The target is a DUF4404 domain-containing protein from Fastidiosibacteraceae, possibly a single domain of it.

Target sequence: MPQDTIAKIKEILKTSDKLNFDDTEHLSELLDQLQIELKSLPESEKAQALEIANLTKQKVEMSKLQDPKEADFSDLEQAIIEYEVSHPRLTHTVRSICNLLSSIGI

Starting minibinder sequence: SDERIKELRRLFKILFKEILEVMVELLERRIEVVEELMEEYGEALEILERAKRRARRAKRAYERQIREIERELAAMQ

All structures and effects on binding described here were computed, not measured.

## Variant 1: positions 2, 26, 41 and 47

Mutating the starting binder with Asp2→Glu, Leu26→Glu, Tyr41→Leu and Ile47→Leu made the modelled interaction much weaker. Leu26 had rested against target Leu41 and Glu45, and its replacement put a negative charge beside that glutamate. The binder's loop residue Tyr41 had covered target Thr56, Lys57 and Val60, whereas leucine reached only Thr56. Residue 47 traded target Phe73 and Ile80 for Lys64, and residue 2 stayed off the interface. Charge repulsion and lost packing may both have contributed.

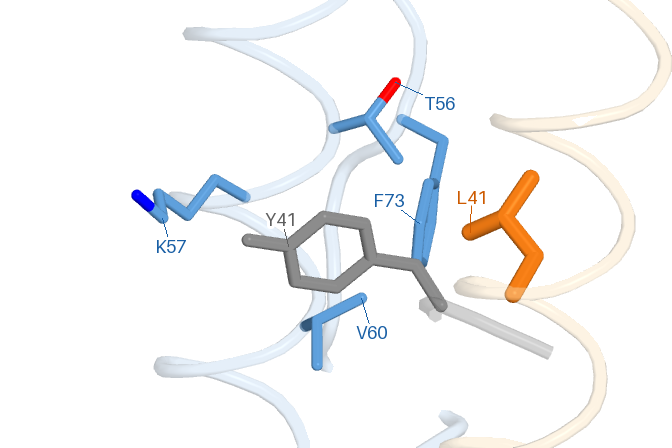
Tyr41→Leu near target Thr56, Lys57, Val60 and Phe73, with the old side chain gray, the new one orange and target residues blue. Here and below, any dashes link polar atoms that lie close in one sampled model; the text follows the consensus of the predictions, so the two can differ.

## Variant 2: positions 30, 41, 47 and 48

With Arg30→Lys, Tyr41→Phe, Ile47→Leu and Leu48→Phe, computed binding went down. Lys30 kept a hydrogen bond to the backbone of target Tyr83, but lost arginine's other bond to that residue and its salt bridge with target Glu45. Phe41 only grazed the target, and neither Leu47 nor Phe48 held a contact. No single mutation could be blamed.

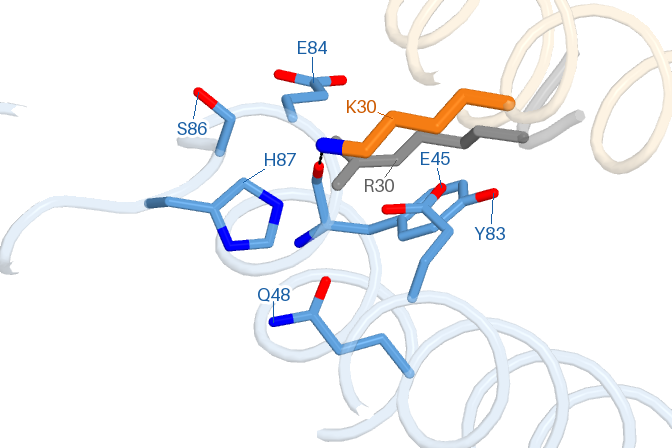
Arg30→Lys with target Glu45, Gln48, Tyr83 and their neighbours.

## Variant 3: positions 2, 7, 12 and 50

The combination of Asp2→Trp, Glu7→Asp, Phe12→Ile and Arg50→Lys came out behind in the prediction. Phe12, in the binder's first helix, had filled a hydrophobic patch formed by target Ile9, Leu27, Ile97 and Leu101. The smaller isoleucine touched only Leu101, a plausible source of the loss. Asp7 also drew back from target Ile12, Lys50 lacked arginine's salt bridge to target Glu77, and Trp2 found no partner.

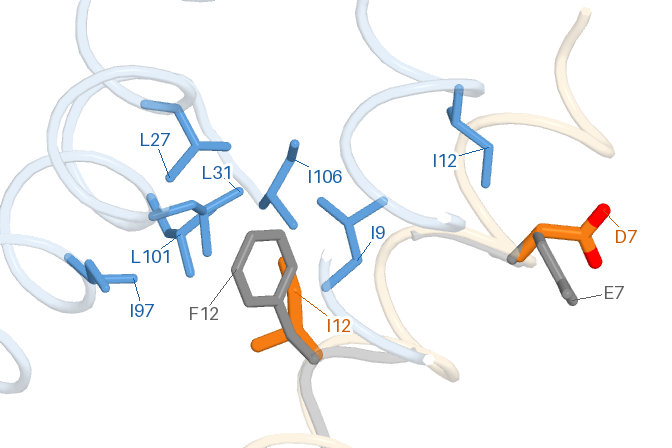
Phe12→Ile and Glu7→Asp among target Ile9, Ile12, Leu27, Ile97 and Leu101.

## Variant 4: positions 15 and 18

Together, Leu15→Phe and Glu18→Ile were expected to hurt severely, and the binder could no longer be placed reliably. Leu15 had nestled among target Pro2, Thr5, Ile6, Ile9 and Leu34, while Glu18 had hydrogen-bonded to target Thr5 and the Met1 backbone. Phenylalanine may have been too bulky, and an isoleucine side chain cannot form those bonds, but the two effects were not separated.

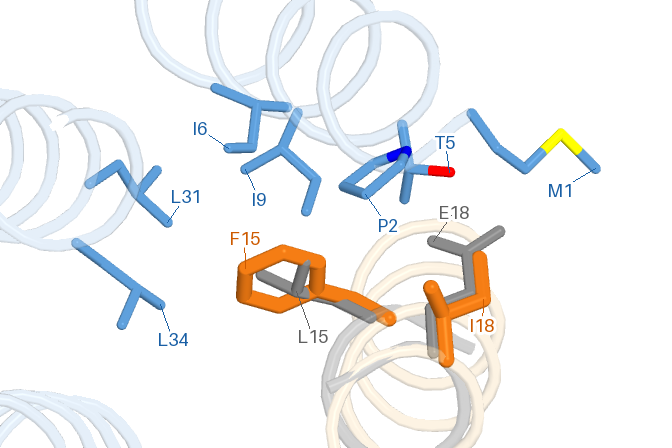
Leu15→Phe and Glu18→Ile beside target Met1, Pro2, Thr5, Ile6, Ile9 and Leu34.

## Variant 5: positions 2, 5, 43 and 44

Computed binding fell with Asp2→Gln, Ile5→Trp, Glu43→Met and Ala44→Phe. Trp5 spread over target Leu19 and residues 104–106, and Phe44 met target Lys59, Val60, Phe73 and Leu76, where the old side chains had made only glancing contact. Met43 moved from target Val60 to Ser63, and Gln2 remained free. Meanwhile, binder Arg9 lost its hydrogen bond to the target's Gly105 backbone, and binder Leu37 left target Ile52. The added bulk may have disturbed the existing fit.

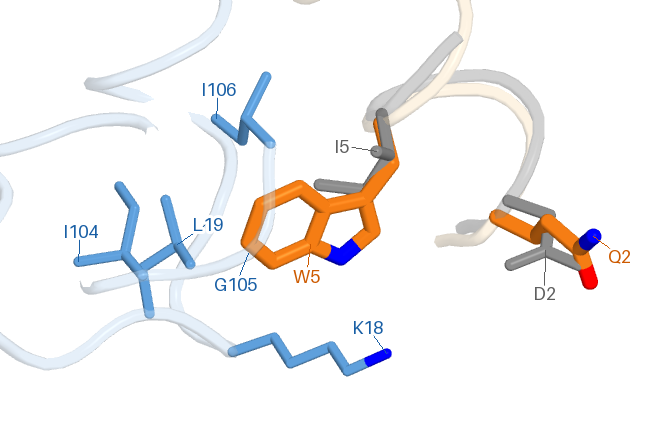
Ile5→Trp and Asp2→Gln, shown with target Lys18, Leu19, Ile104, Gly105 and Ile106.

## Variant 6: positions 11 and 50

The pair Leu11→Met and Arg50→Leu came out ahead in the prediction, and this variant replaced the starting design as the template. Met11 kept target Lys8 and Ile9 but let go of Thr5, while Leu50, in the second helix, gave up the salt bridge to target Glu77. The contacts did not explain the gain, though they suggested that this salt bridge was dispensable.

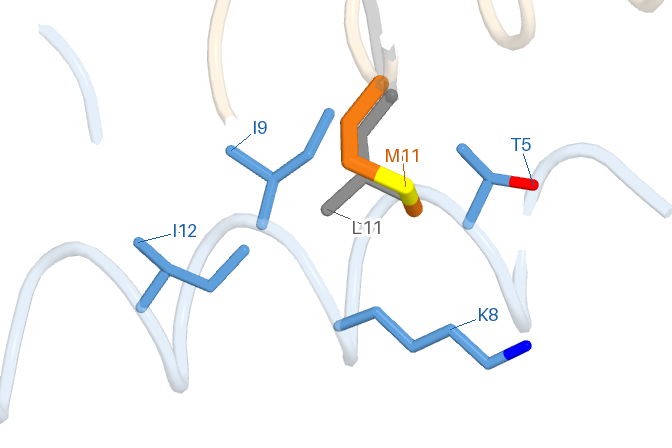
Leu11→Met next to target Thr5, Lys8, Ile9 and Ile12.

## Variant 7: position 8

On its own, Leu8→Gly sent computed binding sharply down and left the binder's placement uncertain. Leu8 had lain against target Ile12, Leu13 and Ile106. Glycine offers no side chain to this nonpolar surface and also tends to destabilize helices, so the mutation probably removed a central anchor.

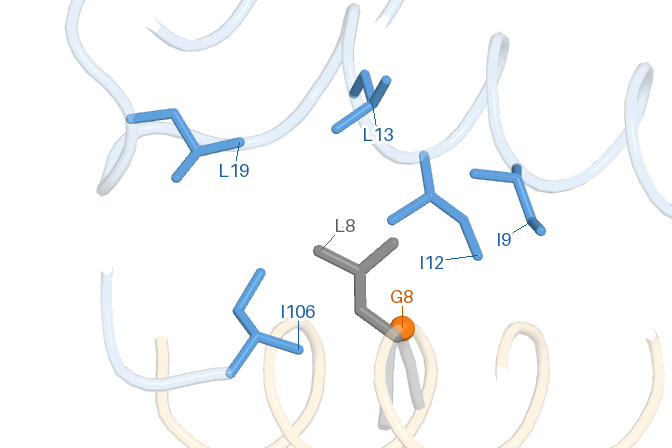
Leu8→Gly amid target Ile9, Ile12, Leu13, Leu19 and Ile106.

## Variant 8: positions 18 and 47

The modelled interaction became far weaker with Glu18→Asp and Ile47→Lys. The shorter Asp18 still bonded to target Thr5 but no longer to the Met1 backbone. Lys47 gained a salt bridge with target Glu77 and stayed against Ile80, yet lost isoleucine's contacts with target Phe73 and Leu76. The new charge pair apparently could not offset the lost hydrogen bond, the lost packing, or both.

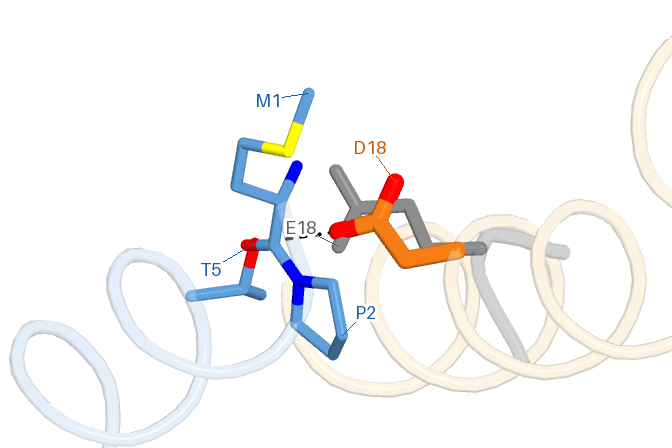
Glu18→Asp beside target Met1, Pro2 and Thr5.

## Variant 9: positions 12, 43, 44 and 48

A variant carrying Phe12→Asn, Glu43→Gln, Ala44→Ser and Leu48→Ile finished far behind the template in the prediction. Like isoleucine before it, the small, polar Asn12 retained only target Leu101 from the hydrophobic patch. Gln43 lost target Val60 and a salt bridge to Lys64, Ser44 made no lasting contact, and residue 48 remained marginal. The vacated patch was a likely, though untested, cause.

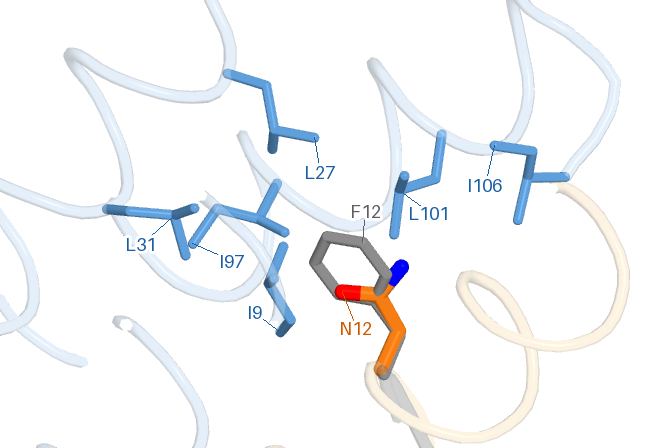
Phe12→Asn facing target Ile9, Leu27, Leu31, Ile97 and Leu101.

## Variant 10: positions 7 and 8

Glu7→Lys with Leu8→Glu was expected to hurt binding badly. Lys7 settled more closely on target Ile12. Glu8 hydrogen-bonded to target Ser16 and still touched Ile106, but abandoned Ile12 and Leu13. Taken with the glycine result, this suggested that position 8 needed a substantial hydrophobic side chain.

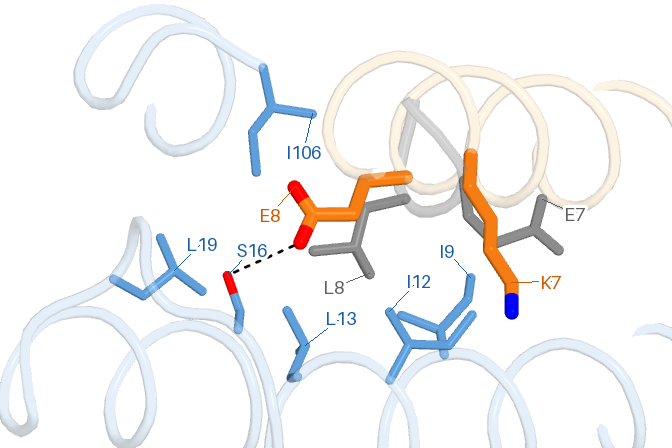
Leu8→Glu and Glu7→Lys near target Ile12, Leu13, Ser16 and Ile106.

## Variant 11: position 48

The single mutation Leu48→Phe strengthened the modelled interaction and was carried into the template. Leucine had only brushed target Thr56 and Ile80, whereas the larger ring pressed against both, probably filling spare room. This seemed to outweigh a few contacts lost along the binder's first helix. Phe48 had not engaged the target in variant 2, so its fit apparently depended on the surrounding residues.

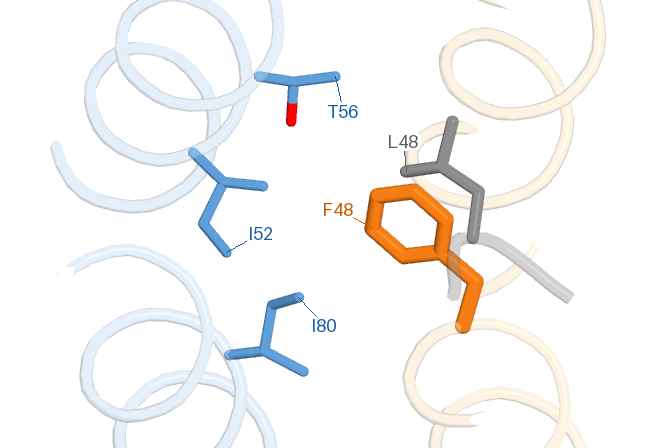
Leu48→Phe with target Ile52, Thr56 and Ile80.

## Variant 12: position 61

Ala61→Glu left computed binding essentially unchanged and was not kept. Neither side chain at this second-helix position reached the target, which probably explained why the added charge was tolerated.

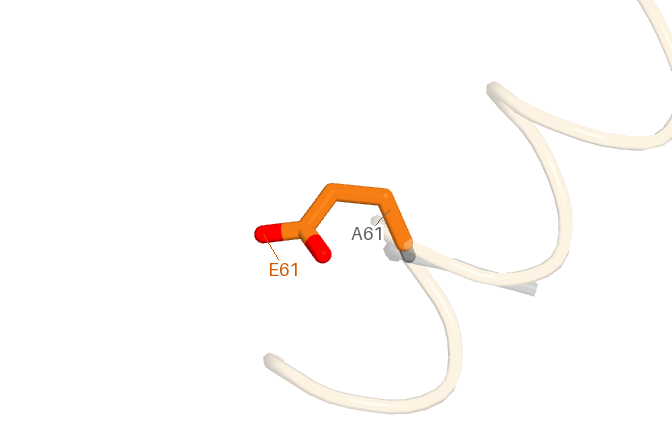
Ala61→Glu, with no target residue near enough to draw.

## Variant 13: positions 11, 22, 47 and 55

Computed binding went up with Met11→Leu, Val22→Ile, Ile47→Leu and Ala55→Met, and all four entered the template. The restored Leu11 regained target Thr5, Ile22 sat more firmly against target Pro2, and Met55 reached target Glu84, which alanine had not touched. Leu47 kept the same target partners, Glu77 and Ile80. Binder Leu8, Ile14 and Leu15 also picked up contacts. Modest packing gains may have added up, but no one mutation could be credited.

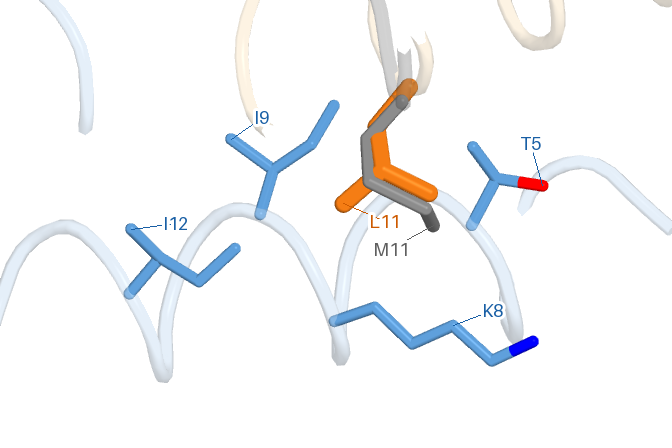
Met11→Leu alongside target Thr5, Lys8, Ile9 and Ile12.

## Variant 14: positions 30 and 37

Introducing Arg30→Pro and Leu37→Glu weakened the modelled interaction greatly. Arg30 had formed a salt bridge with target Glu45 and hydrogen bonds to Gln48 and the backbone of Tyr83 and Val85. Proline, which also strains helices, merely lay against target Ala49 and Tyr83. Glu37 kept target Ala53 and lost Ile52, reaching Leu50 and pairing with Lys57 instead. Either mutation could have accounted for the drop.

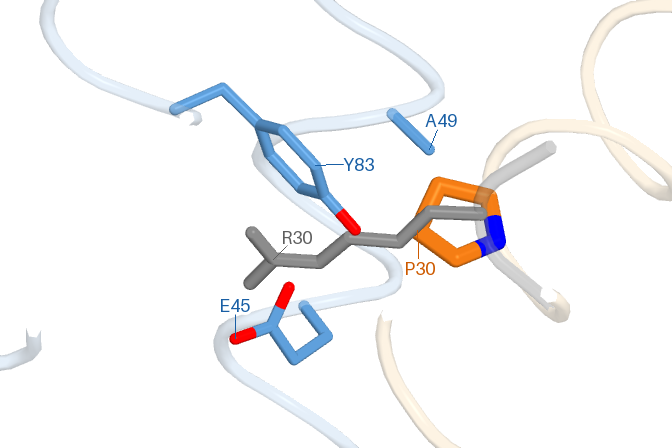
Arg30→Pro near target Glu45, Ala49 and Tyr83, with the old binder superimposed on the new pose.

## Variant 15: position 37

Leu37→Glu alone also came out far behind in the prediction. Leucine had covered target Ile52 and Ala53, while glutamate touched only Ala53 and formed no salt bridge. Placing a charge against this nonpolar surface was probably costly. Since this mutation sufficed for a large loss, the proline's share in variant 14 remained unknown.

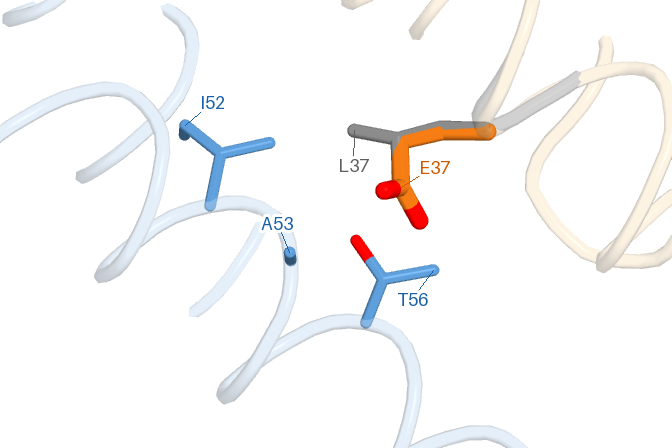
Leu37→Glu facing target Ile52, Ala53 and Thr56.

## Variant 16: positions 2, 12, 26 and 48

With Asp2→Glu, Phe12→Lys, Leu26→Glu and Phe48→Leu, computed binding dropped steeply. Lys12 touched target Cys98 and Leu101 and bonded to the Ile106 backbone, but left the rest of the hydrophobic patch. Glu26 again sat near the like-charged target Glu45, Leu48 undid the packing gained in variant 11, and Glu2 contacted nothing. Several penalties probably combined.

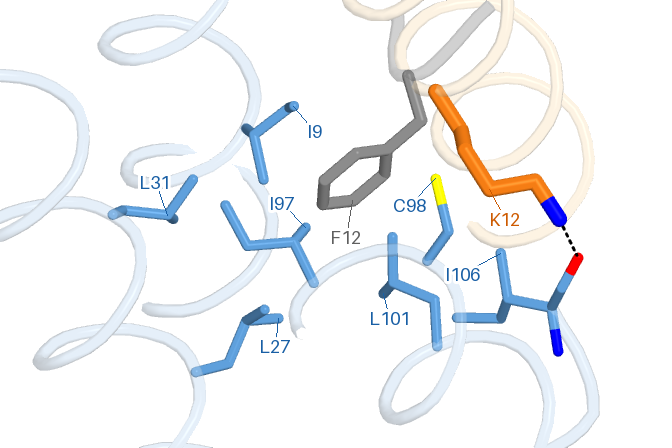
Phe12→Lys among target Ile9, Leu27, Leu31, Ile97, Cys98, Leu101 and Ile106.

## The resulting design

Variant 13 was the best overall, far ahead of the starting binder in the prediction and with a confidently modelled interface. It differed from the start by Val22→Ile, Ile47→Leu, Leu48→Phe, Arg50→Leu and Ala55→Met.

Final sequence: SDERIKELRRLFKILFKEILEIMVELLERRIEVVEELMEEYGEALELFELAKRRMRRAKRAYERQIREIERELAAMQ

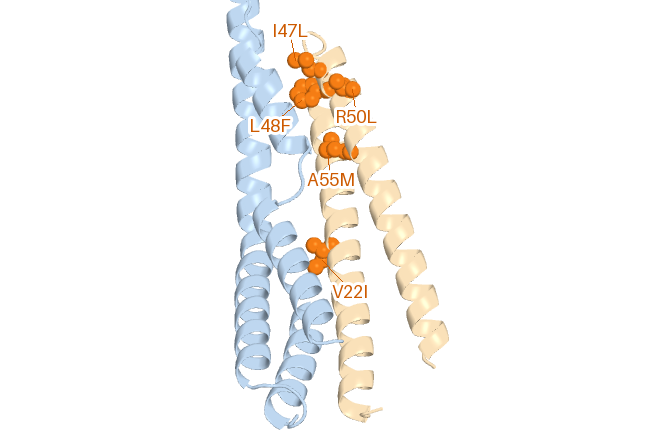
The final complex, with the target pale blue, the binder pale orange and side chains that differ from the start as orange spheres.

## What the target wants

The predictions favored a hydrophobic face along the binder's first helix. Leu8 against target Ile12, Leu13 and Ile106, and Leu37 against target Ile52 and Ala53, had the clearest support from single mutations. Phe12 suited the patch around target Leu27, Ile97 and Leu101, although its replacements were always tested with other mutations. Leu15 and Phe16 completed this surface. In the second helix, an aromatic ring at position 48 was preferred to leucine against target Thr56 and Ile80.

On less direct evidence, the predictions also favored keeping Glu18 for target Met1 and Thr5, Arg30 for target Glu45 and Tyr83, and Tyr41 over target Thr56, Lys57 and Val60. They argued against glycine or a charge at position 8, a negative charge at 37 or at 26 near target Glu45, and smaller or polar residues at 12. New salt bridges did not rescue variants that lost hydrophobic packing, and added bulk at positions 5 and 44 came with weaker computed binding despite its extra contacts.